A nanobody against a bacterial TfoX N-terminal domain

A tryptophan, the only one in the chain, marks the site considered here on a bacterial TfoX N-terminal domain-containing protein. It sits on a strand, in a surface that also offers phenylalanines, methionines and arginines. All structures and changes in binding described here are predictions, not measurements.

Target, possibly one domain of the protein: MRPEVVAFLCSLPEVYVRRMFGADCFLVGGRMFAFAYGGYLVLRLPGREYGEALALPGARPFYLRPGVPFGRWVEVPEDMAAADPAFPLARAAYEAVLAEGPQRERRGVRRRRHHPSRI

Starting nanobody: QVQLVESGGGLVQAGGSLRLSCAASRSTSIILYMGWYRQAPGKQRELVADINLFGITDYADSVKGRFTIARDNAKNTAYLQMNSLKPEDTAVYYCNAIAADEDFEELWGQGTQVTVSS

Here is the predicted structure of the unmutated complex.
Amino acid sequence: MRPEVVAFLCSLPEVYVRRMFGADCFLVGGRMFAFAYGGYLVLRLPGREYGEALALPGARPFYLRPGVPFGRWVEVPEDMAAADPAFPLARAAYEAVLAEGPQRERRGVRRRRHHPSRI
Amino acid sequence: QVQLVESGGGLVQAGGSLRLSCAASRSTSIILYMGWYRQAPGKQRELVADINLFGITDYADSVKGRFTIARDNAKNTAYLQMNSLKPEDTAVYYCNAIAADEDFEELWGQGTQVTVSS
């Protein structure tokens, strides 16, 4: 992943990084909004930005299961993700996850004893 | 919706074995990642072993050859087989997972104590 994209994502308030699957995954509030894989920045985007991102050269829906796009996740080539030095798509992904607020793990057998990983 | 249920901790003599289990609650979510971390008093939490959806594993150097992680994808359950236990393996062991439905969510179990006596 391009160093300037990583530096931008790590500069965002309360973002933390988990290394999983040989990739850097970017989270806030226990929710992932971006990860770097195979020359792509994979982003969870709100509906407008999702449509705009899909129109970029080389972008495509992210597939976790064959044949079914996974939510509003899109693979954006790292060069396209870094084309604007303001990183508008990465910022939109972060802001959308932050605005959706608290997590879904409040209910269950037991409460979680730890905050999401502290870094 | 998804919760982690841990079991299998306890007290064991050095050289003994334990098997930890971590089950993701019944859900439509895909569990992409399951891992075990441990934290001893006064130490930072450290990765012990993890496994992804495809069965690719990684281990801390201190447990290689003694611990084995496996998962049952049909049950969304990970197992940590801990053999040849040493007093330095004494810690609280935490299950960690990344669940995928329409989003990716990080989950932690409450932890289970493992105590290895000399």
């Amino acid at each position: 992943m391009r160093p300037e994209v990583v530096a931008f994502l790590c500069s965002l308030p309360e973002v933390y990084v988990r290394r999983m699957f040989g990739a850097d995954c970017f989270l806030v509030g226990g929710r992932m909004f971006a990860f770097a894989y195979g020359g792509y920045l994979v982003l969870r985007l709100p509906g407008r930005e999702y449509g705009e991102a899909l129109a970029l050269p080389g972008a495509r829906p992210f597939y976790l299961r064959p044949g079914v796009p996974f939510g509003r996740w899109v693979e954006v080539p790292e060069d396209m993700a870094a084309a604007d030095p303001a990183f508008p798509l990465a910022r939109a992904a972060y802001e959308a996850v932050l605005a959706e607020g608290p997590q879904r793990e409040r209910r269950g057998v037991r409460r979680r004893r730890h905050h999401p990983s502290r870094i | 919706q998804v919760q982690l249920v841990e079991s299998g901790g306890g007290l064991v003599q050095a050289g003994g074995s334990l098997r930890l289990s971590c089950a993701a609650s019944r859900s439509t979510s895909i569990i992409l990642y399951m891992g075990w971390y441990r934290q001893a008093p006064g130490k930072q939490r450290e990765l012990v072993a993890d496994i992804n959806l495809f069965g690719i594993t990684d281990y801390a150097d201190s447990v290689k050859g003694r611990f084995t992680i496996a998962r049952d994808n049909a049950k969304n359950t990970a197992y940590l087989q801990m053999n040849s236990l040493k007093p330095e393996d004494t810690a609280v062991y935490y299950c960690n997972a990344i669940a995928a439905d329409e989003d990716f969510e990080e989950l932690w179990g409450q932890g289970t104590q493992v105590t290895v006596s000399s």

Numbering is sequential along each chain and follows no antibody scheme. Mutations are always in the nanobody, and each variant is made from and compared with the incumbent, the best design so far. The first incumbent is the starting sequence, whose position on the target is uncertain.

(1) Asp101Arg, in the binding loop CDR3, comes out behind in the prediction. Neither sequence settles into a reliable pose, so no contact can be blamed for the cost of reversing this charge.

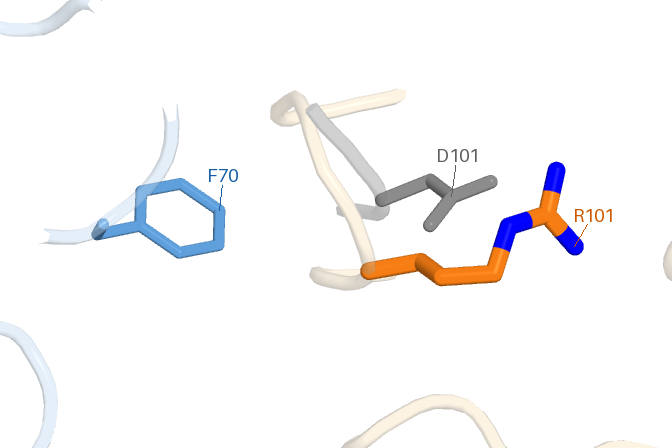
Asp101Arg near target Phe70, with the old side chain gray, the new one orange and the target's residues blue. In every panel, a dashed line is a polar contact in that particular model; a bond that most other predictions lack is treated as absent in the text.

(2) Asp101Lys leaves the prediction about level, and the incumbent stays. The pose remains uncertain. Since lysine is also a cation, positive charge alone seems not to account for the arginine result.

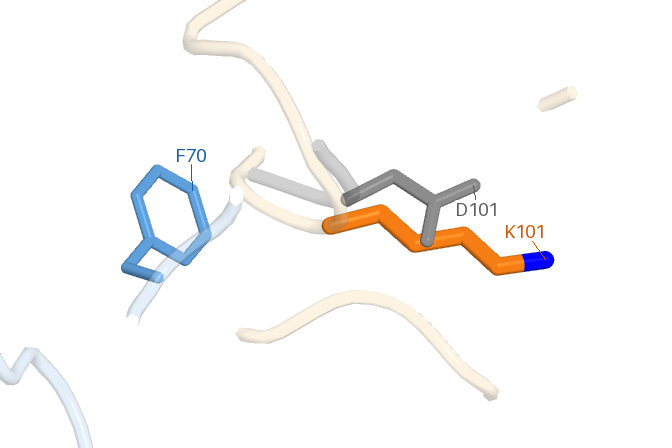
Asp101Lys near target Phe70.

(3) For Phe54Glu, in CDR2, the predicted effect is positive. The nanobody now adopts a definable pose, yet Glu54 makes no lasting contact with the target. An added acid may suit so arginine-rich a partner, but the contacts do not explain the gain. This variant becomes the incumbent.

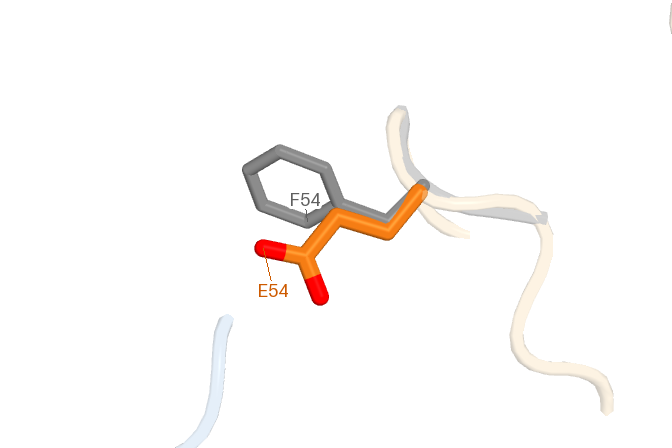
Phe54Glu, with the old binder laid onto the new pose and no target residue close enough to draw.

(4) Ala100Ser/Asp103Ala comes out far behind in the prediction. In the incumbent's CDR3, Ala100 rests against target Phe70, while Asp103 forms salt bridges with target Arg31 and Arg44. The variant puts a hydroxyl at a nonpolar contact and deletes the bridging carboxylate, and its pose becomes unreliable. Either change could be responsible.

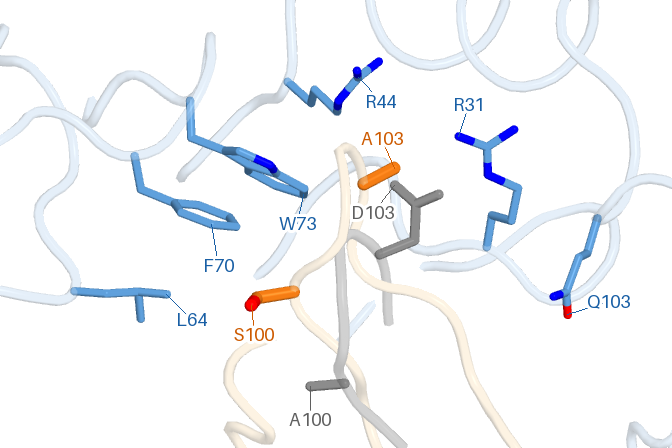
Ala100Ser/Asp103Ala with target Arg31, Arg44, Phe70 and Trp73.

(5) The predicted effect of Tyr33Gly/Asp103Val is negative. Tyr33, in CDR1, hydrogen-bonds to target Arg18 and lies against that residue, Met20 and Phe21; glycine merely grazes Phe21. Val103 still touches target Arg44 but cannot form salt bridges. The pose shifts, and nanobody Glu106 trades packing on target Gly30 for Leu27. The cost cannot be apportioned between the two mutations.

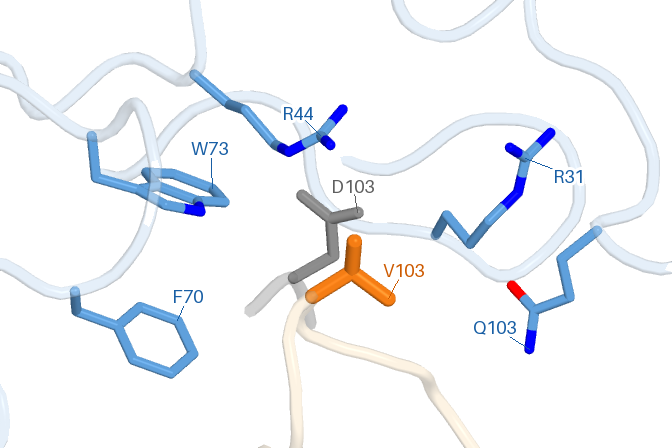
Asp103Val with target Arg31, Arg44 and Trp73.

(6) Ile98Tyr/Asp103Glu falls far behind in the prediction. Ile98, in CDR3, makes a hydrophobic contact with target Met20, and the variant has no dependable pose. Tyrosine may be too bulky there, or glutamate, though still an acid, too long for the paired target arginines. The variant does not separate these possibilities.

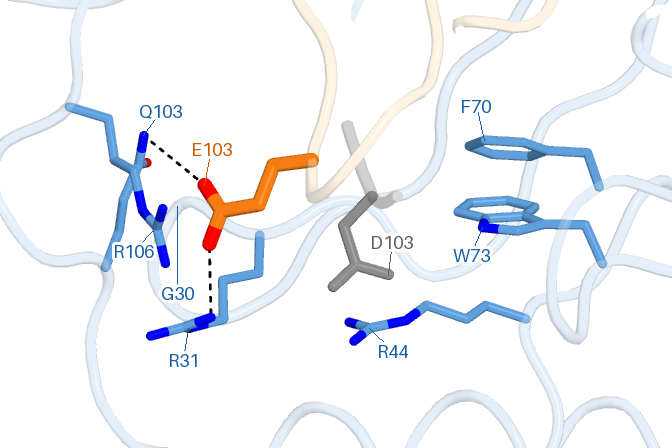
Asp103Glu with target Arg31, Arg44 and Trp73.

(7) Arg26Tyr, in CDR1, has an essentially neutral predicted effect and is not kept. Neither side chain holds a contact with the target, so the ring apparently finds nothing to bury itself against.

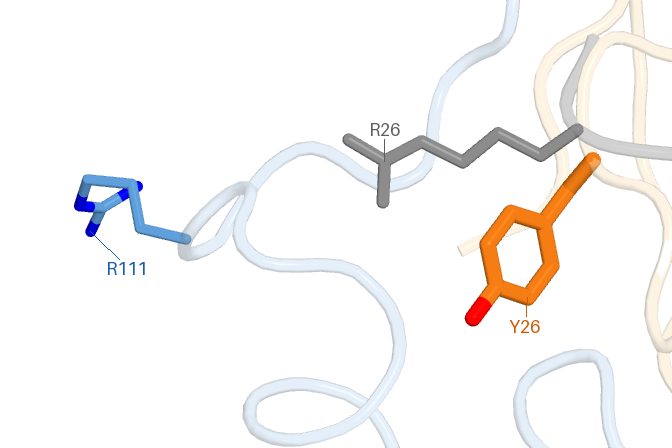
Arg26Tyr near target Arg111.

(8) With Arg26Phe the prediction is again about even, and the incumbent stands. The pose moves, but the phenyl ring also fails to engage the target. Position 26 appears to lie outside the working interface.

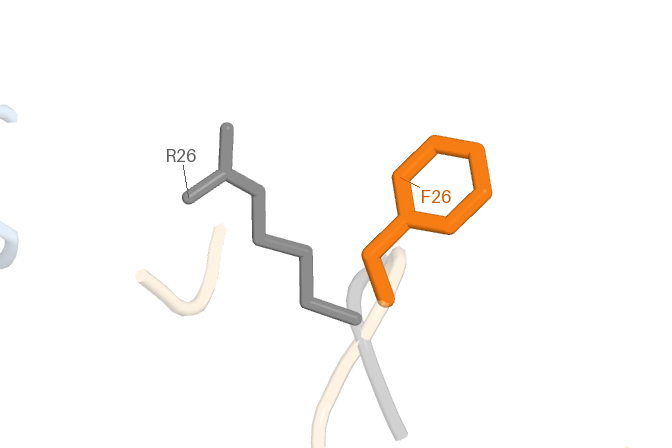
Arg26Phe, with the old binder laid onto the new pose and no target residue close enough to draw.

(9) Ala100Tyr has a strongly negative predicted effect. The alanine's snug contact with target Phe70 gives way to a complex that cannot be placed with confidence. The likely reading is that a space suited to a methyl group cannot take a phenol ring.

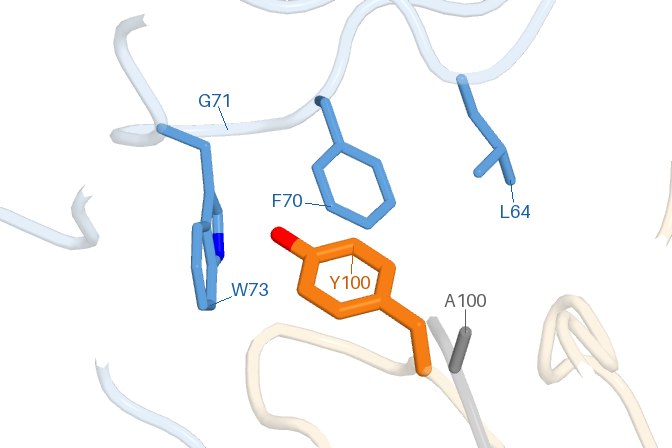
Ala100Tyr with target Leu64, Phe70, Gly71 and Trp73.

(10) Glu102Leu, in CDR3, comes out well behind in the prediction. The glutamate only brushes target Phe70, Gly71 and Trp73, yet with leucine the pose is no longer trustworthy. Such light contacts do not explain so large a loss.

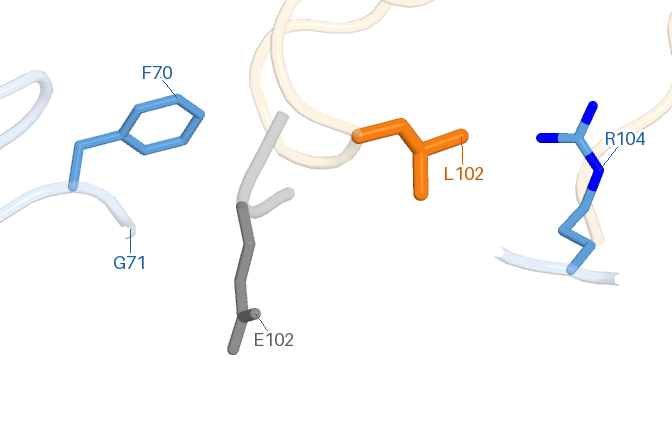
Glu102Leu, with the variant laid onto the earlier design's pose, near target Phe70, Gly71 and Arg104.

(11) Tyr33Leu makes little difference to the prediction and is not carried forward. Leucine keeps the contact with target Met20 but gives up Phe21 and Arg18, hydrogen bond included. As the pose adjusts, framework Tyr37 meets target Arg18, Asp103 hydrogen-bonds to target Trp73, and Phe104 reaches target Phe21. These new contacts may offset the losses.

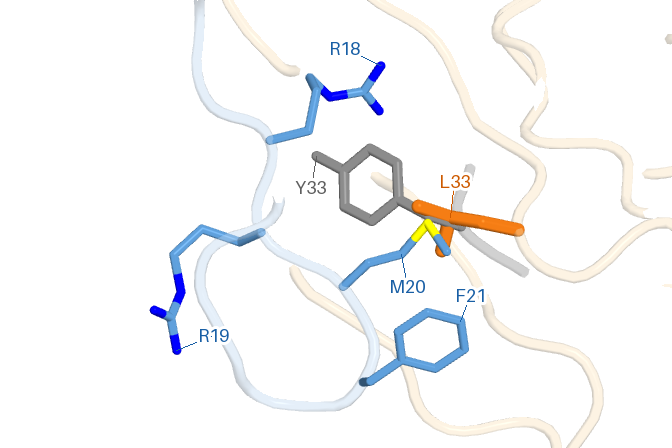
Tyr33Leu with target Arg18, Met20 and Phe21.

(12) Glu102Met comes out behind in the prediction. Methionine skims the same three target residues as glutamate, but the pose shifts. Tyr33 loses its hydrogen bond to target Arg18, and Glu106 its packing against target Gly30, so the cost may arise away from the mutation.

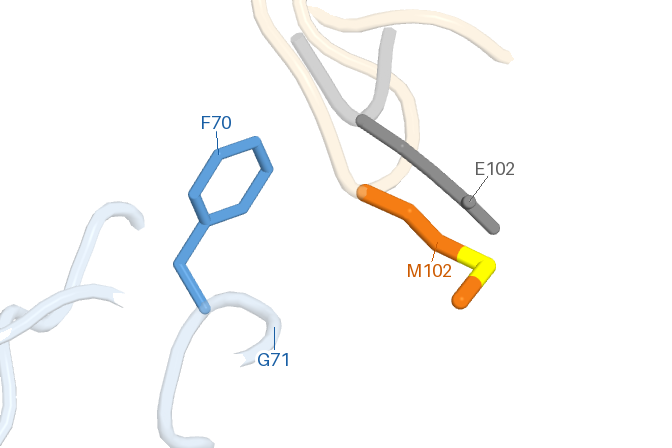
Glu102Met beside target Phe70 and Gly71.

(13) For Glu102Ser, too, the predicted effect is negative. The glancing contacts of glutamate are replaced by an uncertain pose. Branched, flexible and small polar replacements have now all fared worse, which suggests that the charge they all lack matters, perhaps through longer-range attraction to this basic target.

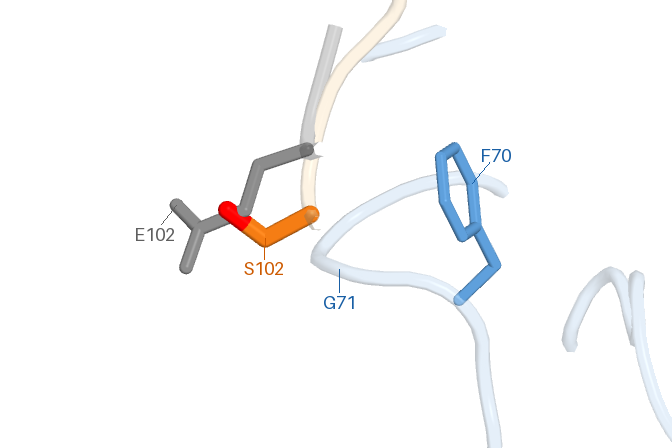
Glu102Ser beside target Phe70 and Gly71.

(14) Glu105Trp, in CDR3, comes out far ahead in the prediction. Where glutamate hardly reaches target Gly30 and Arg31, tryptophan lies against target Arg31, Gln103 and Arg106. A broad indole suits the long side chains and flat cationic ends of arginines, which plausibly explains the gain. It comes despite the loss of Tyr33's hydrogen bond to target Arg18 and of Glu106's packing on target Gly30. The variant takes over as incumbent.

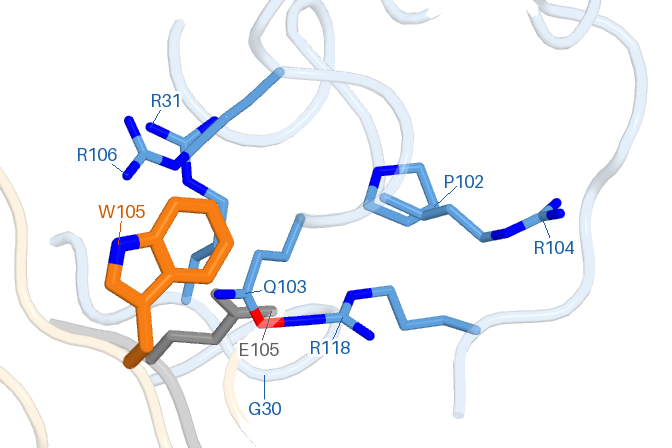
Glu105Trp with target Gly30, Arg31, Gln103 and Arg106.

(15) The predicted effect of Ser29Ala/Phe104Met is positive. Position 29, in CDR1, has no persistent target contact before or after. In CDR3, Met104 keeps the phenylalanine's backbone hydrogen bond to target Met32 and its nest of target Met32, Phe35, Phe62, Phe70 and Trp73. Ile98 now also reaches target Met32. A flexible methionine may let this cluster pack more closely, though neither mutation is tested alone. Both pass into the new incumbent.

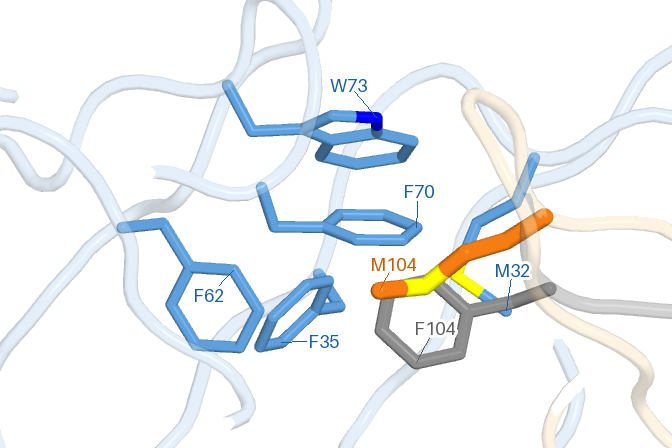
Phe104Met among target Met32, Phe35, Phe62, Phe70 and Trp73.

(16) Glu106Trp, in CDR3, ends up far behind in the prediction. Glu106 hydrogen-bonds to target Tyr16, forms a salt bridge with target Arg18, and pairs its backbone with that of target Gly30. With tryptophan no reliable pose remains. An indole cannot stand in for the carboxylate, so the loss of this polar anchor is the probable cause.

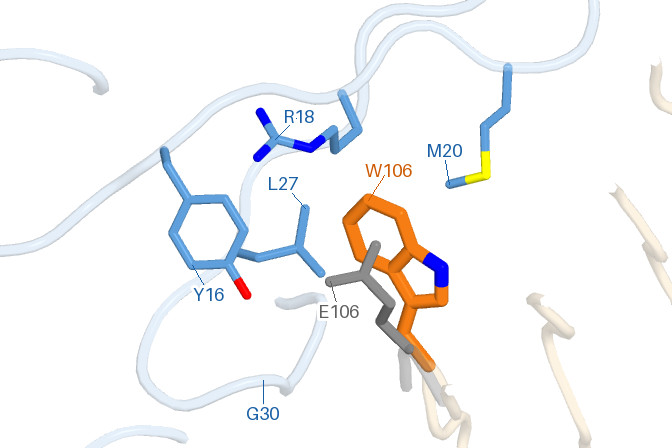
Glu106Trp with target Tyr16, Arg18, Leu27 and Gly30.

The best design is variant 15, which carries Ser29Ala/Phe54Glu/Phe104Met/Glu105Trp. It comes out far ahead of the start in the prediction, and its interface is modelled with confidence.

Final nanobody: QVQLVESGGGLVQAGGSLRLSCAASRSTAIILYMGWYRQAPGKQRELVADINLEGITDYADSVKGRFTIARDNAKNTAYLQMNSLKPEDTAVYYCNAIAADEDMWELWGQGTQVTVSS

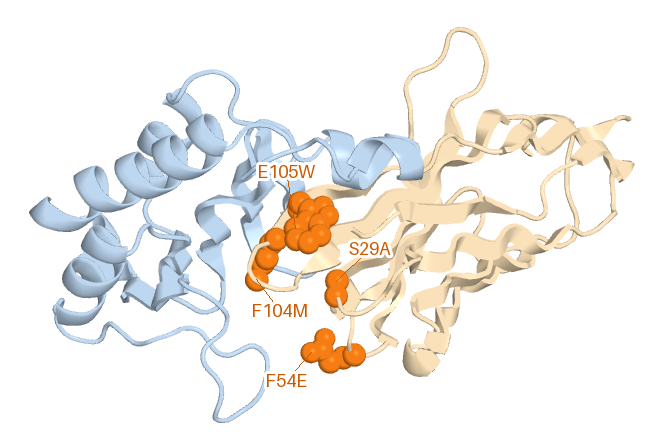
The whole final complex, with the target pale blue, the nanobody pale orange and the side chains that differ from the start as orange spheres.

The predictions favor a binder that works chiefly through CDR3. A hydrophobic side chain at 104, methionine in the best design, fills the aromatic cluster around target Trp73, while backbone hydrogen bonds tie positions 102, 104 and 106 to target Trp73, Met32 and Gly30. Tryptophan at 105 covers target Arg31. Acids flank this pair: Glu106 engages target Tyr16 and Arg18, and Asp103 bridges target Arg31 and Arg44 despite the like charge of target Glu100 nearby, although Asp103 is never changed alone. Ala100 gives a small contact with target Phe70, and Ile98 meets target Met20 and Met32.

Outside CDR3, position 33 offers tyrosine or leucine to target Met20, and framework Tyr37 joins Asn96 at the loop's base in hydrogen-bonding to target Arg18. CDR2 residues Asp50, Asn52 and Ile56 gather around target Phe21. Glutamate is favored over phenylalanine at 54, for reasons the contacts leave open.

The predictions argue against a bulky ring at 100 and against giving up the glutamates at 102 and 106, and they show no benefit from an aromatic at 26. Tryptophan is favored where it replaces an acid that makes little contact and can lie against arginines, and disfavored where it displaces a salt bridge.